The surface covered here is a strand-rich patch of a gamma-glutamylcyclotransferase family protein from Photobacterium, together with the short loop that interrupts it. The binder is a nanobody, a single antibody domain that reaches its target mainly through three variable loops, CDR1, CDR2 and CDR3. Residues are numbered straight along each chain shown.

Target sequence: MLLAVHTRVFVYGSLRRGQSNHGLLCRAHYLGECRLAGYAMYDLGPYPAAIQQPGSEGVLFGEVYDVDANTFRELDILEGLGEEYCREQVATPFGLAWIYLYLQPLDRALLIPQGDWLSRSSL

Starting nanobody: QVQLQESGGGLVQAGGSLRLSCAASGNNGRIDSTGWYRQAPGKEREFVAGITDDMLAYADSVKGRFTISRDNAKNTVYLQMNSLKPEDTAVYYCAALVMSLKRDYWGQGTQVTVSS

Modelled complex:
């Protein structure tokens, strides 16, 4: 039996629950939280940037949602696909998911060492 | 190709336990994620539990009752289902993700029926 194709997205910044763009996921099905190894998160101010760093000890904390085609298209628009962010596929315990990765320079951005956007301002 | 064989389903009374097995065989690339999904009559297939090298995940409805584990030597992933409820009645499927092929491989499913 062929499974119906589901689009899963891993979100780690403004799309997370309680964050400014979460409303774009209003029809999405929340699957859970997970961490991705080999990534680094940087603070851009209004939102984060994640980049892949294979072999590093860095982790990226986020949430996985099952989204329909319309929602996925709107996420691509929000993320400026092909200009500000690209997307790649990653393995999660929920299966294959898309992640948006930052394409622009990070020379002035500060690392968020725990890789968790929601705890970035804990002083 | 990865081939998956589920086993361990059956009829059980509410409050009982079952252990499902998902044995993987074949000569395709490394399995990066294995998960259990279920589909009750008239409902869409839903995620139950999953495992990678780094972590485990569970659907909220099964947390504390179900445990996923794997035996790498046998290429087998298990789902221990305790404290079963009638709403757990479904066909249970395992799926294996091979990232080098960006493909999911699915088993044929095993029926779990929980009587009240």
């Amino acid at each position: 039996m062929l499974l119906a194709v589901h689009t899963r997205v891993f979100v780690y910044g403004s799309l997370r629950r309680g964050q400014s763009n979460h409303g774009l996921l209003c029809r999405a099905h929340y699957l859970g939280e997970c961490r991705l190894a080999g990534y680094a998160m940087y603070d851009l101010g209004p939102y984060p940037a994640a980049i892949q760093q294979p072999g590093s000890e860095g982790v990226l904390f986020g949430e996985v949602y099952d989204v329909d085609a319309n929602t996925f298209r709107e996420l691509d628009i929000l993320e400026g696909l092909g200009e500000e962010y690209c997307r790649e596929q990653v393995a999660t315990p929920f299966g294959l998911a898309w992640i948006y990765l930052y394409l622009q320079p990070l020379d002035r951005a500060l690392l968020i060492p725990q890789g968790d956007w929601l705890s970035r301002s804990s002083l | 190709q990865v081939q998956l064989q589920e086993s361990g389903g059956g009829l059980v009374q509410a409050g009982g336990s079952l252990r499902l097995s998902c044995a993987a065989s074949g000569n395709n690339g490394r399995i990066d994620s294995t998960g259990w999904y279920r589909q009750a009559p008239g409902k869409e297939r839903e995620f139950v539990a999953g495992i990678t090298d780094d972590m485990l995940a569970y659907a909220d409805s099964v947390k504390g009752r179900f445990t996923i584990s794997r035996d790498n030597a046998k290429n087998t992933v298990y789902l221990q289902m305790n404290s079963l409820k009638p709403e757990d009645t479904a066909v249970y499927y395992c799926a294996a993700l091979v990232m080098s092929l960006k493909r999911d491989y699915w088993g044929q499913g095993t029926q779990v029926t929980v009587s009240s």

On the target, the strands contribute R8, H29, L31, C34, R35, Q89, V90, A91 and L96, and the loop contributes T92, P93, F94 and G95. Most of this is greasy or neutral, with positive charge at R8 and R35. In the starting model, binder residues T52, M55 and A57 of CDR2 lie over the loop and C34, while L97 and M99 of CDR3 cover A91, L96 and their neighbors. F47, from the nanobody framework, rests against F94. S33 and Y37 add hydrogen bonds to the backbone of T92 and F94. The structures, and every effect on binding described below, come from a prediction model; none has been measured in a laboratory.

The template is the best design so far, and each mutant is compared with it. At the outset, the template is the starting nanobody.

**A57F**

Q: What happens when the small alanine at binder position 57, in CDR2, becomes phenylalanine?

A: The mutant ranks far lower than the template in the predictions. In the template, A57 makes a small greasy contact with target residues P93 and F94. With F57 the model no longer settles on a reliable placement for the nanobody, so no new contacts can be read. A likely reason is size: the ring needs much more room than the methyl group it replaces. The template is unchanged.

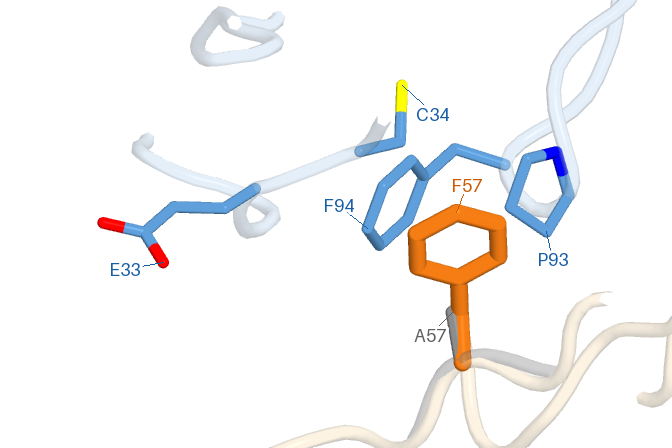
A57F laid onto the earlier design's pose, with the old side chain in gray, the new one in orange and target residues E33, C34, P93 and F94 in blue. Only one of the repeated predictions is pictured each time, with dashes for its possible hydrogen bonds; the text counts only contacts that most of the models share.

**M99Y**

Q: How does the design respond when M99, in CDR3, is replaced by tyrosine?

A: Computed binding goes down sharply. M99 lies against V90, A91 and L96 of the target, a greasy stretch that suits its long, flexible side chain. The Y99 mutant has no dependable modelled pose, so its contacts are unknown. Perhaps the stiff ring cannot adapt to the space that methionine fills. M99 stays in the template.

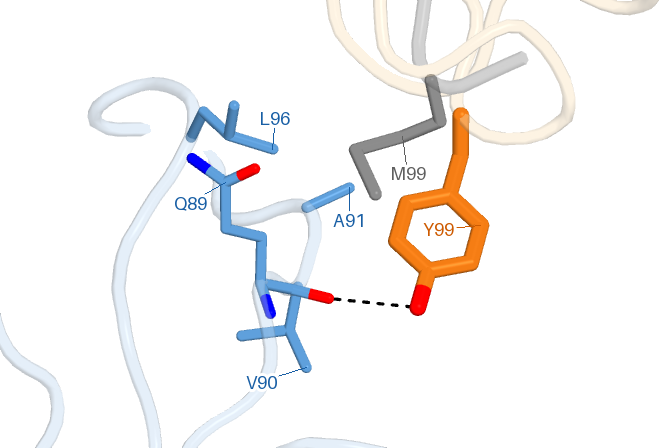
M99Y, shown with target residues Q89, V90, A91 and L96.

**A57W**

Q: What does tryptophan, the largest side chain, do at position 57?

A: The modelled interaction gets much weaker. The alanine being replaced touches P93 and F94, and both would seem agreeable partners for a greasy aromatic. Yet the model cannot place the W57 mutant with any assurance. Bulk is again the simplest explanation, since the substitution keeps the greasy character while adding a great deal of volume. The template keeps A57.

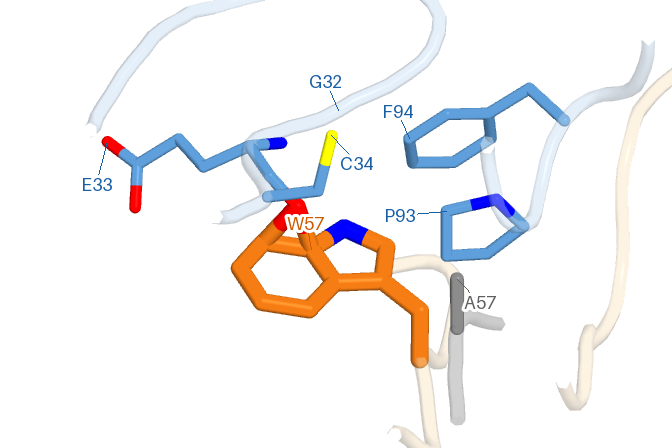
A57W, shown with target residues G32, E33, C34, P93 and F94.

**A57Y**

Q: Does an aromatic ring with a polar hydroxyl group behave differently at position 57?

A: No: this mutant also ranks far below the template in the predictions. The template's A57 contacts with P93 and F94 cannot be compared with new ones, because the position of the Y57 nanobody on the target is too uncertain. The added hydroxyl offers a chance of hydrogen bonding, but it does not appear to make up for the size of the ring. A57 remains.

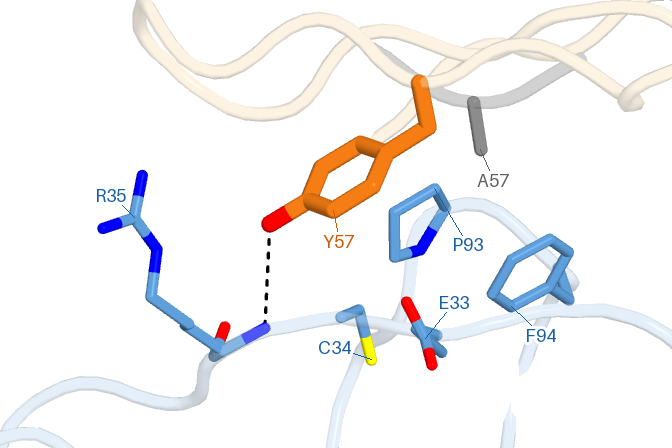
A57Y, shown with target residues E33, C34, R35, P93 and F94.

**M99I**

Q: What if M99 is exchanged for isoleucine, another purely greasy residue?

A: Predicted binding falls a long way. M99 covers V90, A91 and L96 in the template, but the I99 mutant yields no trustworthy arrangement from which to list contacts. Isoleucine is greasy too, so that property alone seems not to be enough here. Its branched side chain is shorter and less flexible than methionine's, which may leave it a poorer fit. The template does not change.

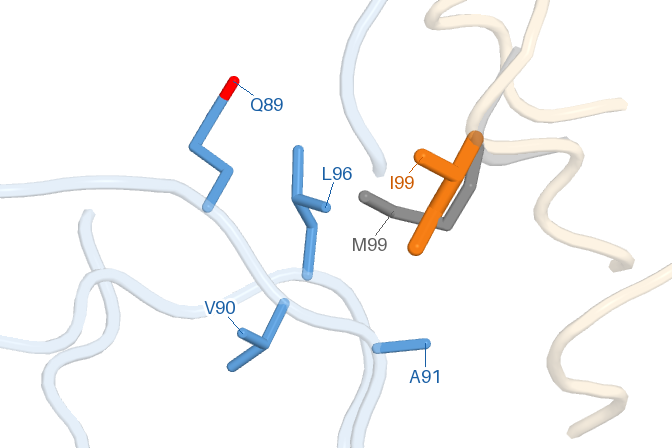
M99I, shown with target residues Q89, V90, A91 and L96.

**G50N**

Q: What follows when G50, at the start of CDR2, gains the modest polar side chain of asparagine?

A: The mutant drops far down the predicted ranking. G50 itself makes only a slight contact with P93 of the target, so little direct interaction is at stake. Even so, the model loses its firm view of how the nanobody sits once N50 is present. Glycine has no side chain, and a plausible inference is that this position has little space for one. G50 is retained.

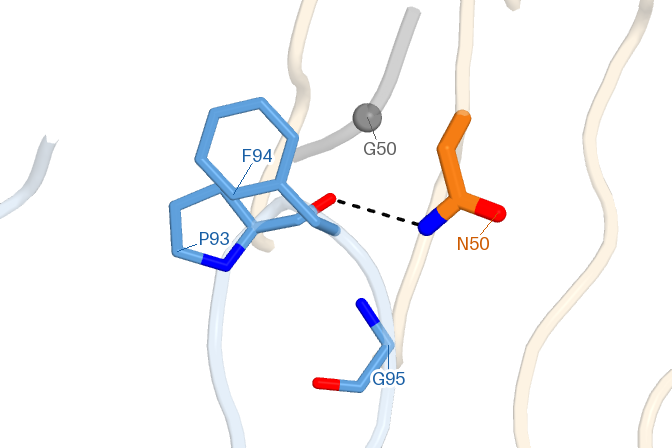
G50N, shown with target residues P93, F94 and G95.

**G50Y**

Q: Could a large aromatic at position 50 make more of the nearby loop than glycine does?

A: Computed binding gets far worse instead. The template has only a faint touch between G50 and P93. Tyrosine could in principle reach more of the loop, but the Y50 mutant has no convincing modelled pose to show that it does. The result fits the idea that a side chain is hard to accommodate here. The template carries on with G50.

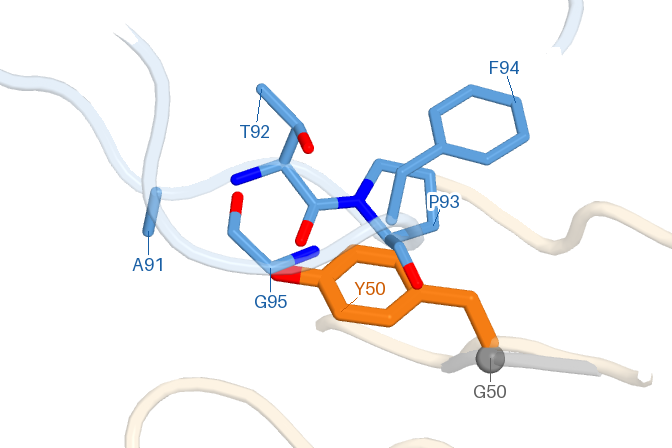
G50Y laid onto the earlier design's pose, shown with target residues A91, T92, P93, F94 and G95.

**D104E**

Q: What changes when the acid at position 104, late in CDR3, is made one carbon longer, from aspartate to glutamate?

A: The modelled interaction gets stronger, and this mutant becomes the new template. D104 has no lasting contact with the target. E104 forms a salt bridge with target residue R8, and its side chain also hydrogen-bonds to the backbone of L96. Both side chains are negatively charged, so the extra reach of glutamate probably explains the gain: the charge can now meet its positive partner.

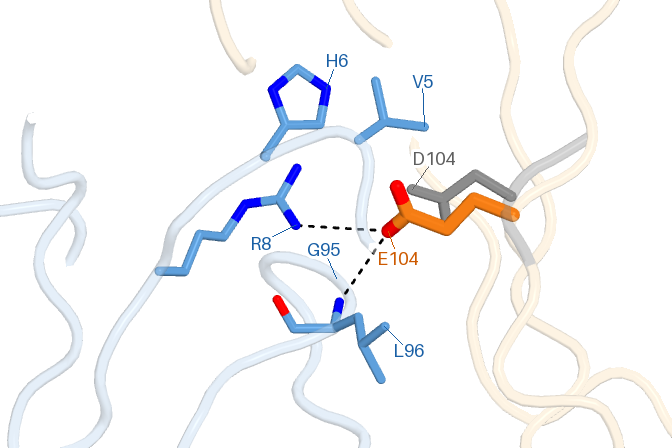
D104E, shown with target residues V5, H6, R8, G95 and L96.

**G50R**

Q: With E104 now in the template, what does a long, positively charged arginine do at position 50?

A: The predicted ranking falls steeply. G50 still only grazes P93, and the R50 mutant gives no clear picture of how the two proteins meet. Arginine is long and flexible, but it is also far bulkier than glycine, and that bulk is the likeliest problem. Its positive charge has no evident partner to offset the cost. The template keeps both G50 and E104.

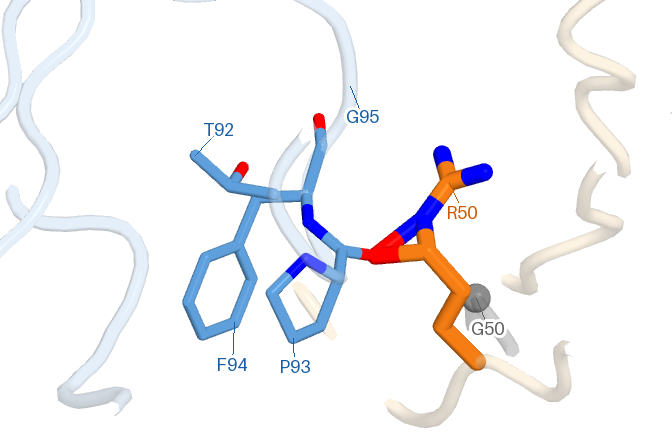
G50R, shown with target residues T92, P93, F94 and G95.

**A57R**

Q: Can a long, charged side chain replace alanine at position 57?

A: Computed binding is much poorer with R57. The template's compact contact between A57 and the P93–F94 pair gives way to a model too unsure to interpret. Arginine is more flexible than an aromatic ring, but it is still much larger than alanine, so size remains the reason that best fits. The substitution is not carried forward.

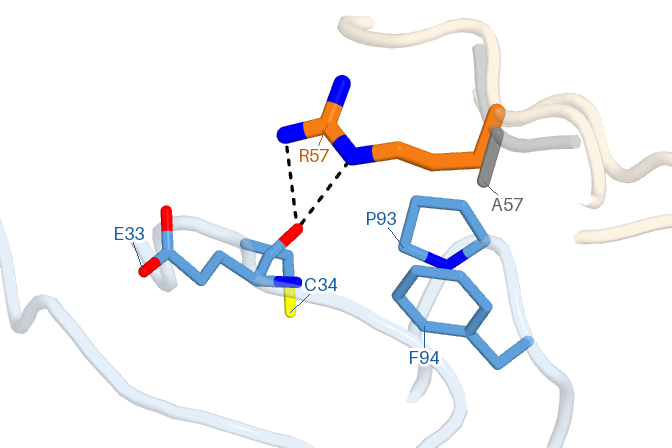
A57R, shown with target residues E33, C34, P93 and F94.

**R103Y**

Q: What happens when R103, the CDR3 neighbor of E104, becomes tyrosine?

A: The mutant ranks about level with the template in the predictions. Neither R103 nor Y103 holds a stable contact with the target, so a positive charge is exchanged for an aromatic ring with little consequence. The side chain at this position probably lies outside the working interface. With no gain to carry forward, R103 stays.

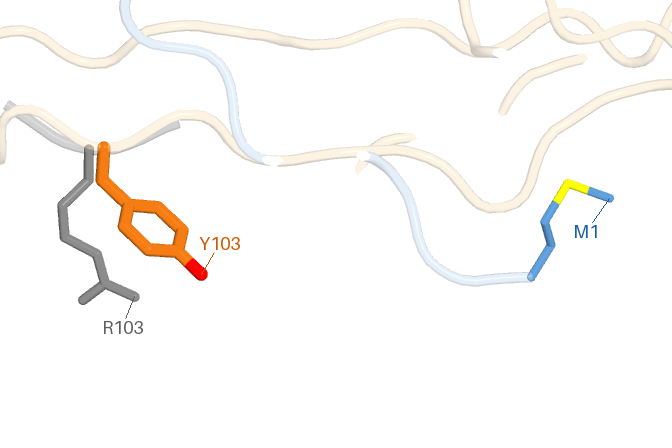
R103Y, shown with target residue M1.

**D54T**

Q: What is the effect of replacing the charged D54, in CDR2, with the smaller, neutral threonine?

A: Predicted binding hardly moves. D54 brushes against target residue R35, and T54 has no steady contact at all. Opposite charges could attract here, but the touch is so slight that losing it seems to cost little. D54 remains in the template.

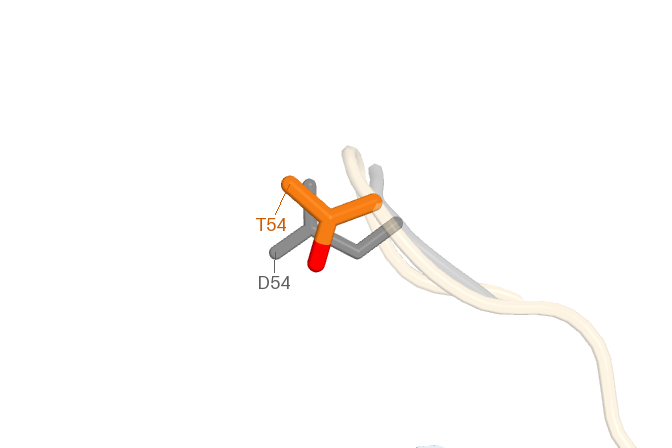
D54T, with no target residue close enough to be drawn.

**E104Y**

Q: Is the negative charge at position 104 needed, or can tyrosine take its place?

A: The modelled interaction becomes far weaker. E104 has a salt bridge with R8 and a hydrogen bond to the backbone of L96. Y104 keeps hydrogen bonds to both residues and adds greasy contact with L96, but it cannot form the salt bridge. Elsewhere, binder residue Y37 loses its hydrogen bond to the backbone of F94. Losing the charge opposite R8 is a reasonable explanation, though the change at Y37 may contribute. E104 stays.

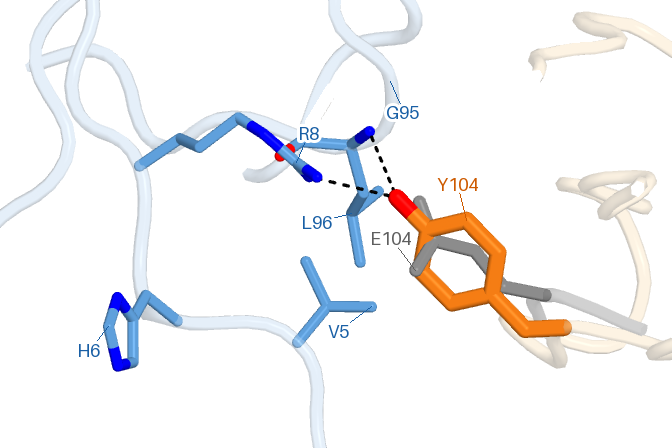
E104Y, shown with target residues V5, H6, R8, G95 and L96.

**A57K**

Q: How does lysine, long and positively charged, compare with alanine at position 57?

A: Computed binding goes down, though this time the model still holds a readable pose. K57 keeps the contacts with P93 and F94, reaches C34 as well, and hydrogen-bonds to the backbone of target residue E33. E104 also gains contact with L96. These additions do not explain the decline. A possible hidden cost is fitting a much larger side chain into alanine's place. The template is unaltered.

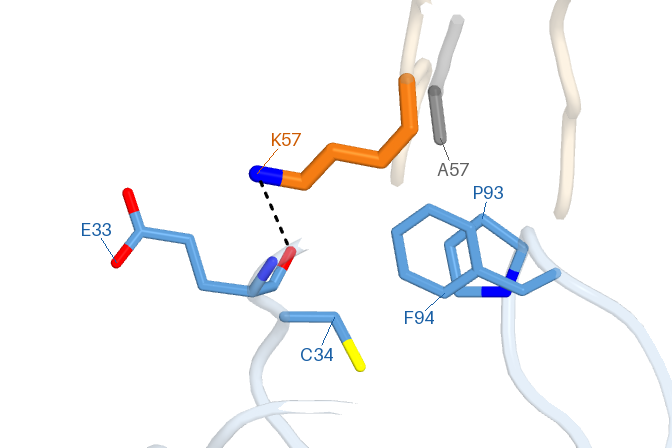
A57K, shown with target residues E33, C34, P93 and F94.

**T52P**

Q: What does proline do in place of T52, in CDR2?

A: This mutant falls far behind the template in the predictions. T52 lies against T92 and P93 of the target loop. With P52, the model offers no dependable position for the nanobody. Proline restricts the backbone more than threonine does, so it may disturb the shape of CDR2, but the missing pose leaves that untested. T52 is kept.

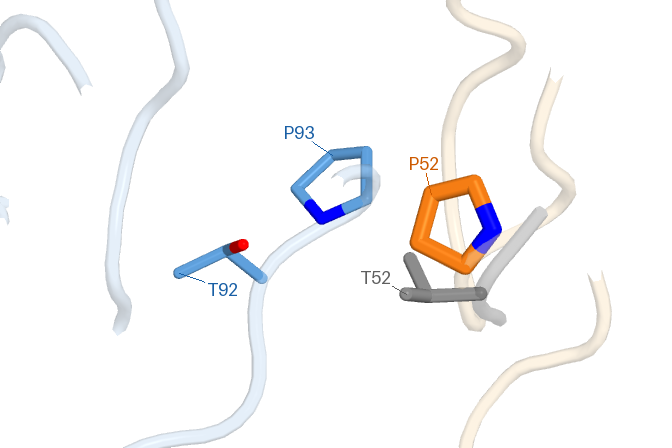
T52P, shown with target residues T92 and P93.

**S33V**

Q: What if S33, in CDR1, gives up its polar hydroxyl group and becomes valine?

A: The predicted strength stays about the same. S33 makes a hydrogen bond to the backbone of T92. V33 cannot do this with its side chain, but it gains greasy contact with T92 and P93 instead. The two kinds of interaction seem roughly to balance. As there is no clear advantage, the template retains S33.

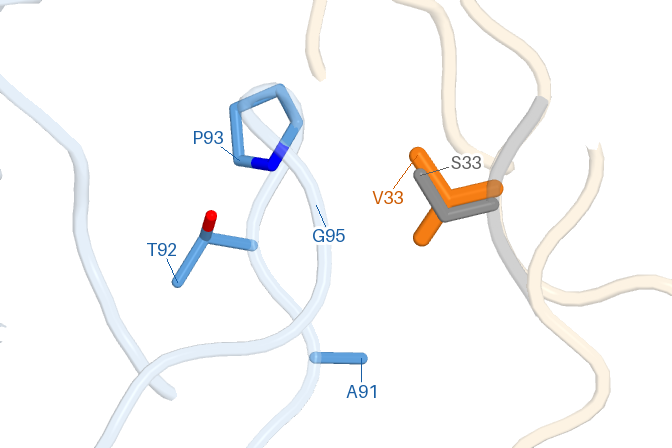
S33V, shown with target residues A91, T92, P93 and G95.

**M55Q**

Q: What happens when the greasy M55, in CDR2, is replaced by glutamine, which is similar in length but polar?

A: The mutant ranks higher in the predictions and becomes the new template, now with both Q55 and E104. M55 rests against C34, R35 and P93. Q55 gives up the contacts with C34 and P93, stays against R35, and adds a hydrogen bond to the backbone of R35. E104 also gains contact with L96. A polar side chain seems the better match beside R35, although the shift at E104 may share in the benefit.

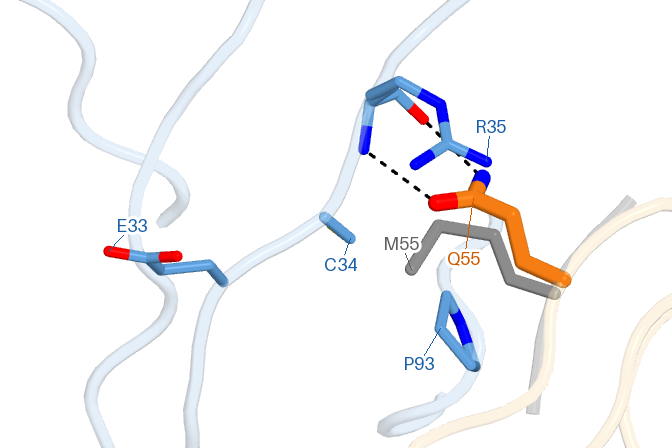
M55Q, shown with target residues E33, C34, R35 and P93.

**L97N**

Q: Against this template, how does polar asparagine perform in place of L97, in CDR3?

A: The modelled interaction gets weaker. L97 covers A91, G95 and L96, whereas N97 touches only G95 and L96. E104 also loses both its hydrogen bond to the backbone of L96 and its contact with that side chain. Binder residue W106 gains a contact with L3, which does not appear to compensate. Asparagine is a less natural partner than leucine for this greasy surface. L97 therefore stays.

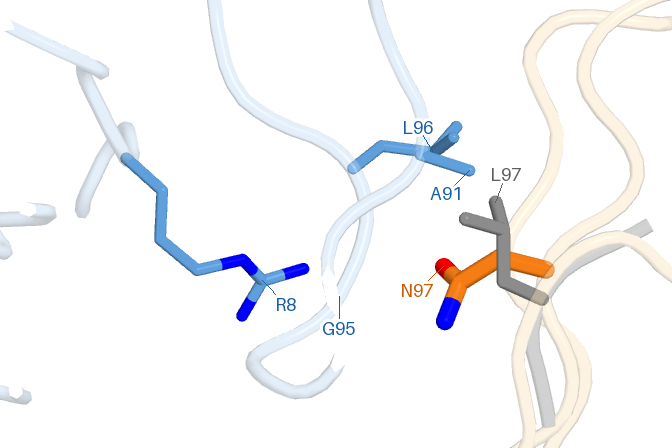
L97N, shown with target residues R8, A91, G95 and L96.

**The resulting design**

Q: Which design stands highest at the end?

A: The best is the template carrying D104E/M55Q. It ranks far higher than the starting nanobody in the predictions, and its modelled interface is held with moderate confidence.

Final nanobody: QVQLQESGGGLVQAGGSLRLSCAASGNNGRIDSTGWYRQAPGKEREFVAGITDDQLAYADSVKGRFTISRDNAKNTVYLQMNSLKPEDTAVYYCAALVMSLKREYWGQGTQVTVSS

In this model, E104 pairs with R8 and holds L96, while Q55 engages R35. A57, F47, L97 and M99 keep their greasy contacts, and T52 rests on P93. S33 bonds to the backbone of T92. Y37 bonds to the backbone of F94 and also to R8, and K102 lies against Q89.

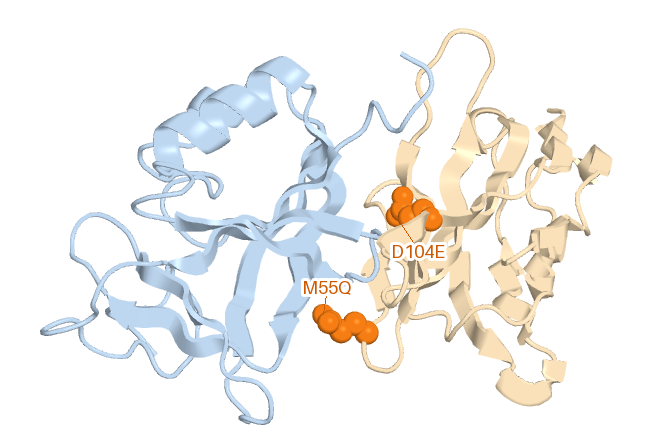
The whole final complex, with the target in pale blue, the binder in pale orange and the side chains that differ from the start as orange spheres.

**What this target wants**

Q: What do the predictions favor in a binder for this surface?

A: They favor a close greasy fit, with polar groups placed where the target can answer them. At position 104, the best choice is an acid long enough to reach R8: aspartate makes no steady contact, and tyrosine loses the charge. At position 55, glutamine is preferred to methionine beside R35, though the reason is less certain because E104 shifts too.

Position 57 calls for something small. Phenylalanine, tryptophan, tyrosine and arginine all do far worse than alanine, and lysine does worse despite extra contacts. Position 50 favors glycine over asparagine, tyrosine and arginine. At position 99, methionine outperforms both tyrosine and isoleucine, which hints at a need for length and flexibility as well as greasiness. Leucine is preferred to asparagine at 97, and threonine to proline at 52.

Other positions are more forgiving. Serine and valine are nearly equal at 33, and the single changes tried at 54 and 103 make little difference. The main things to avoid are bulk at 50 or 57, loss of the acid at 104, and a polar replacement for L97. Where a mutant has no reliable pose, the predictions say that it does poorly, but not exactly why.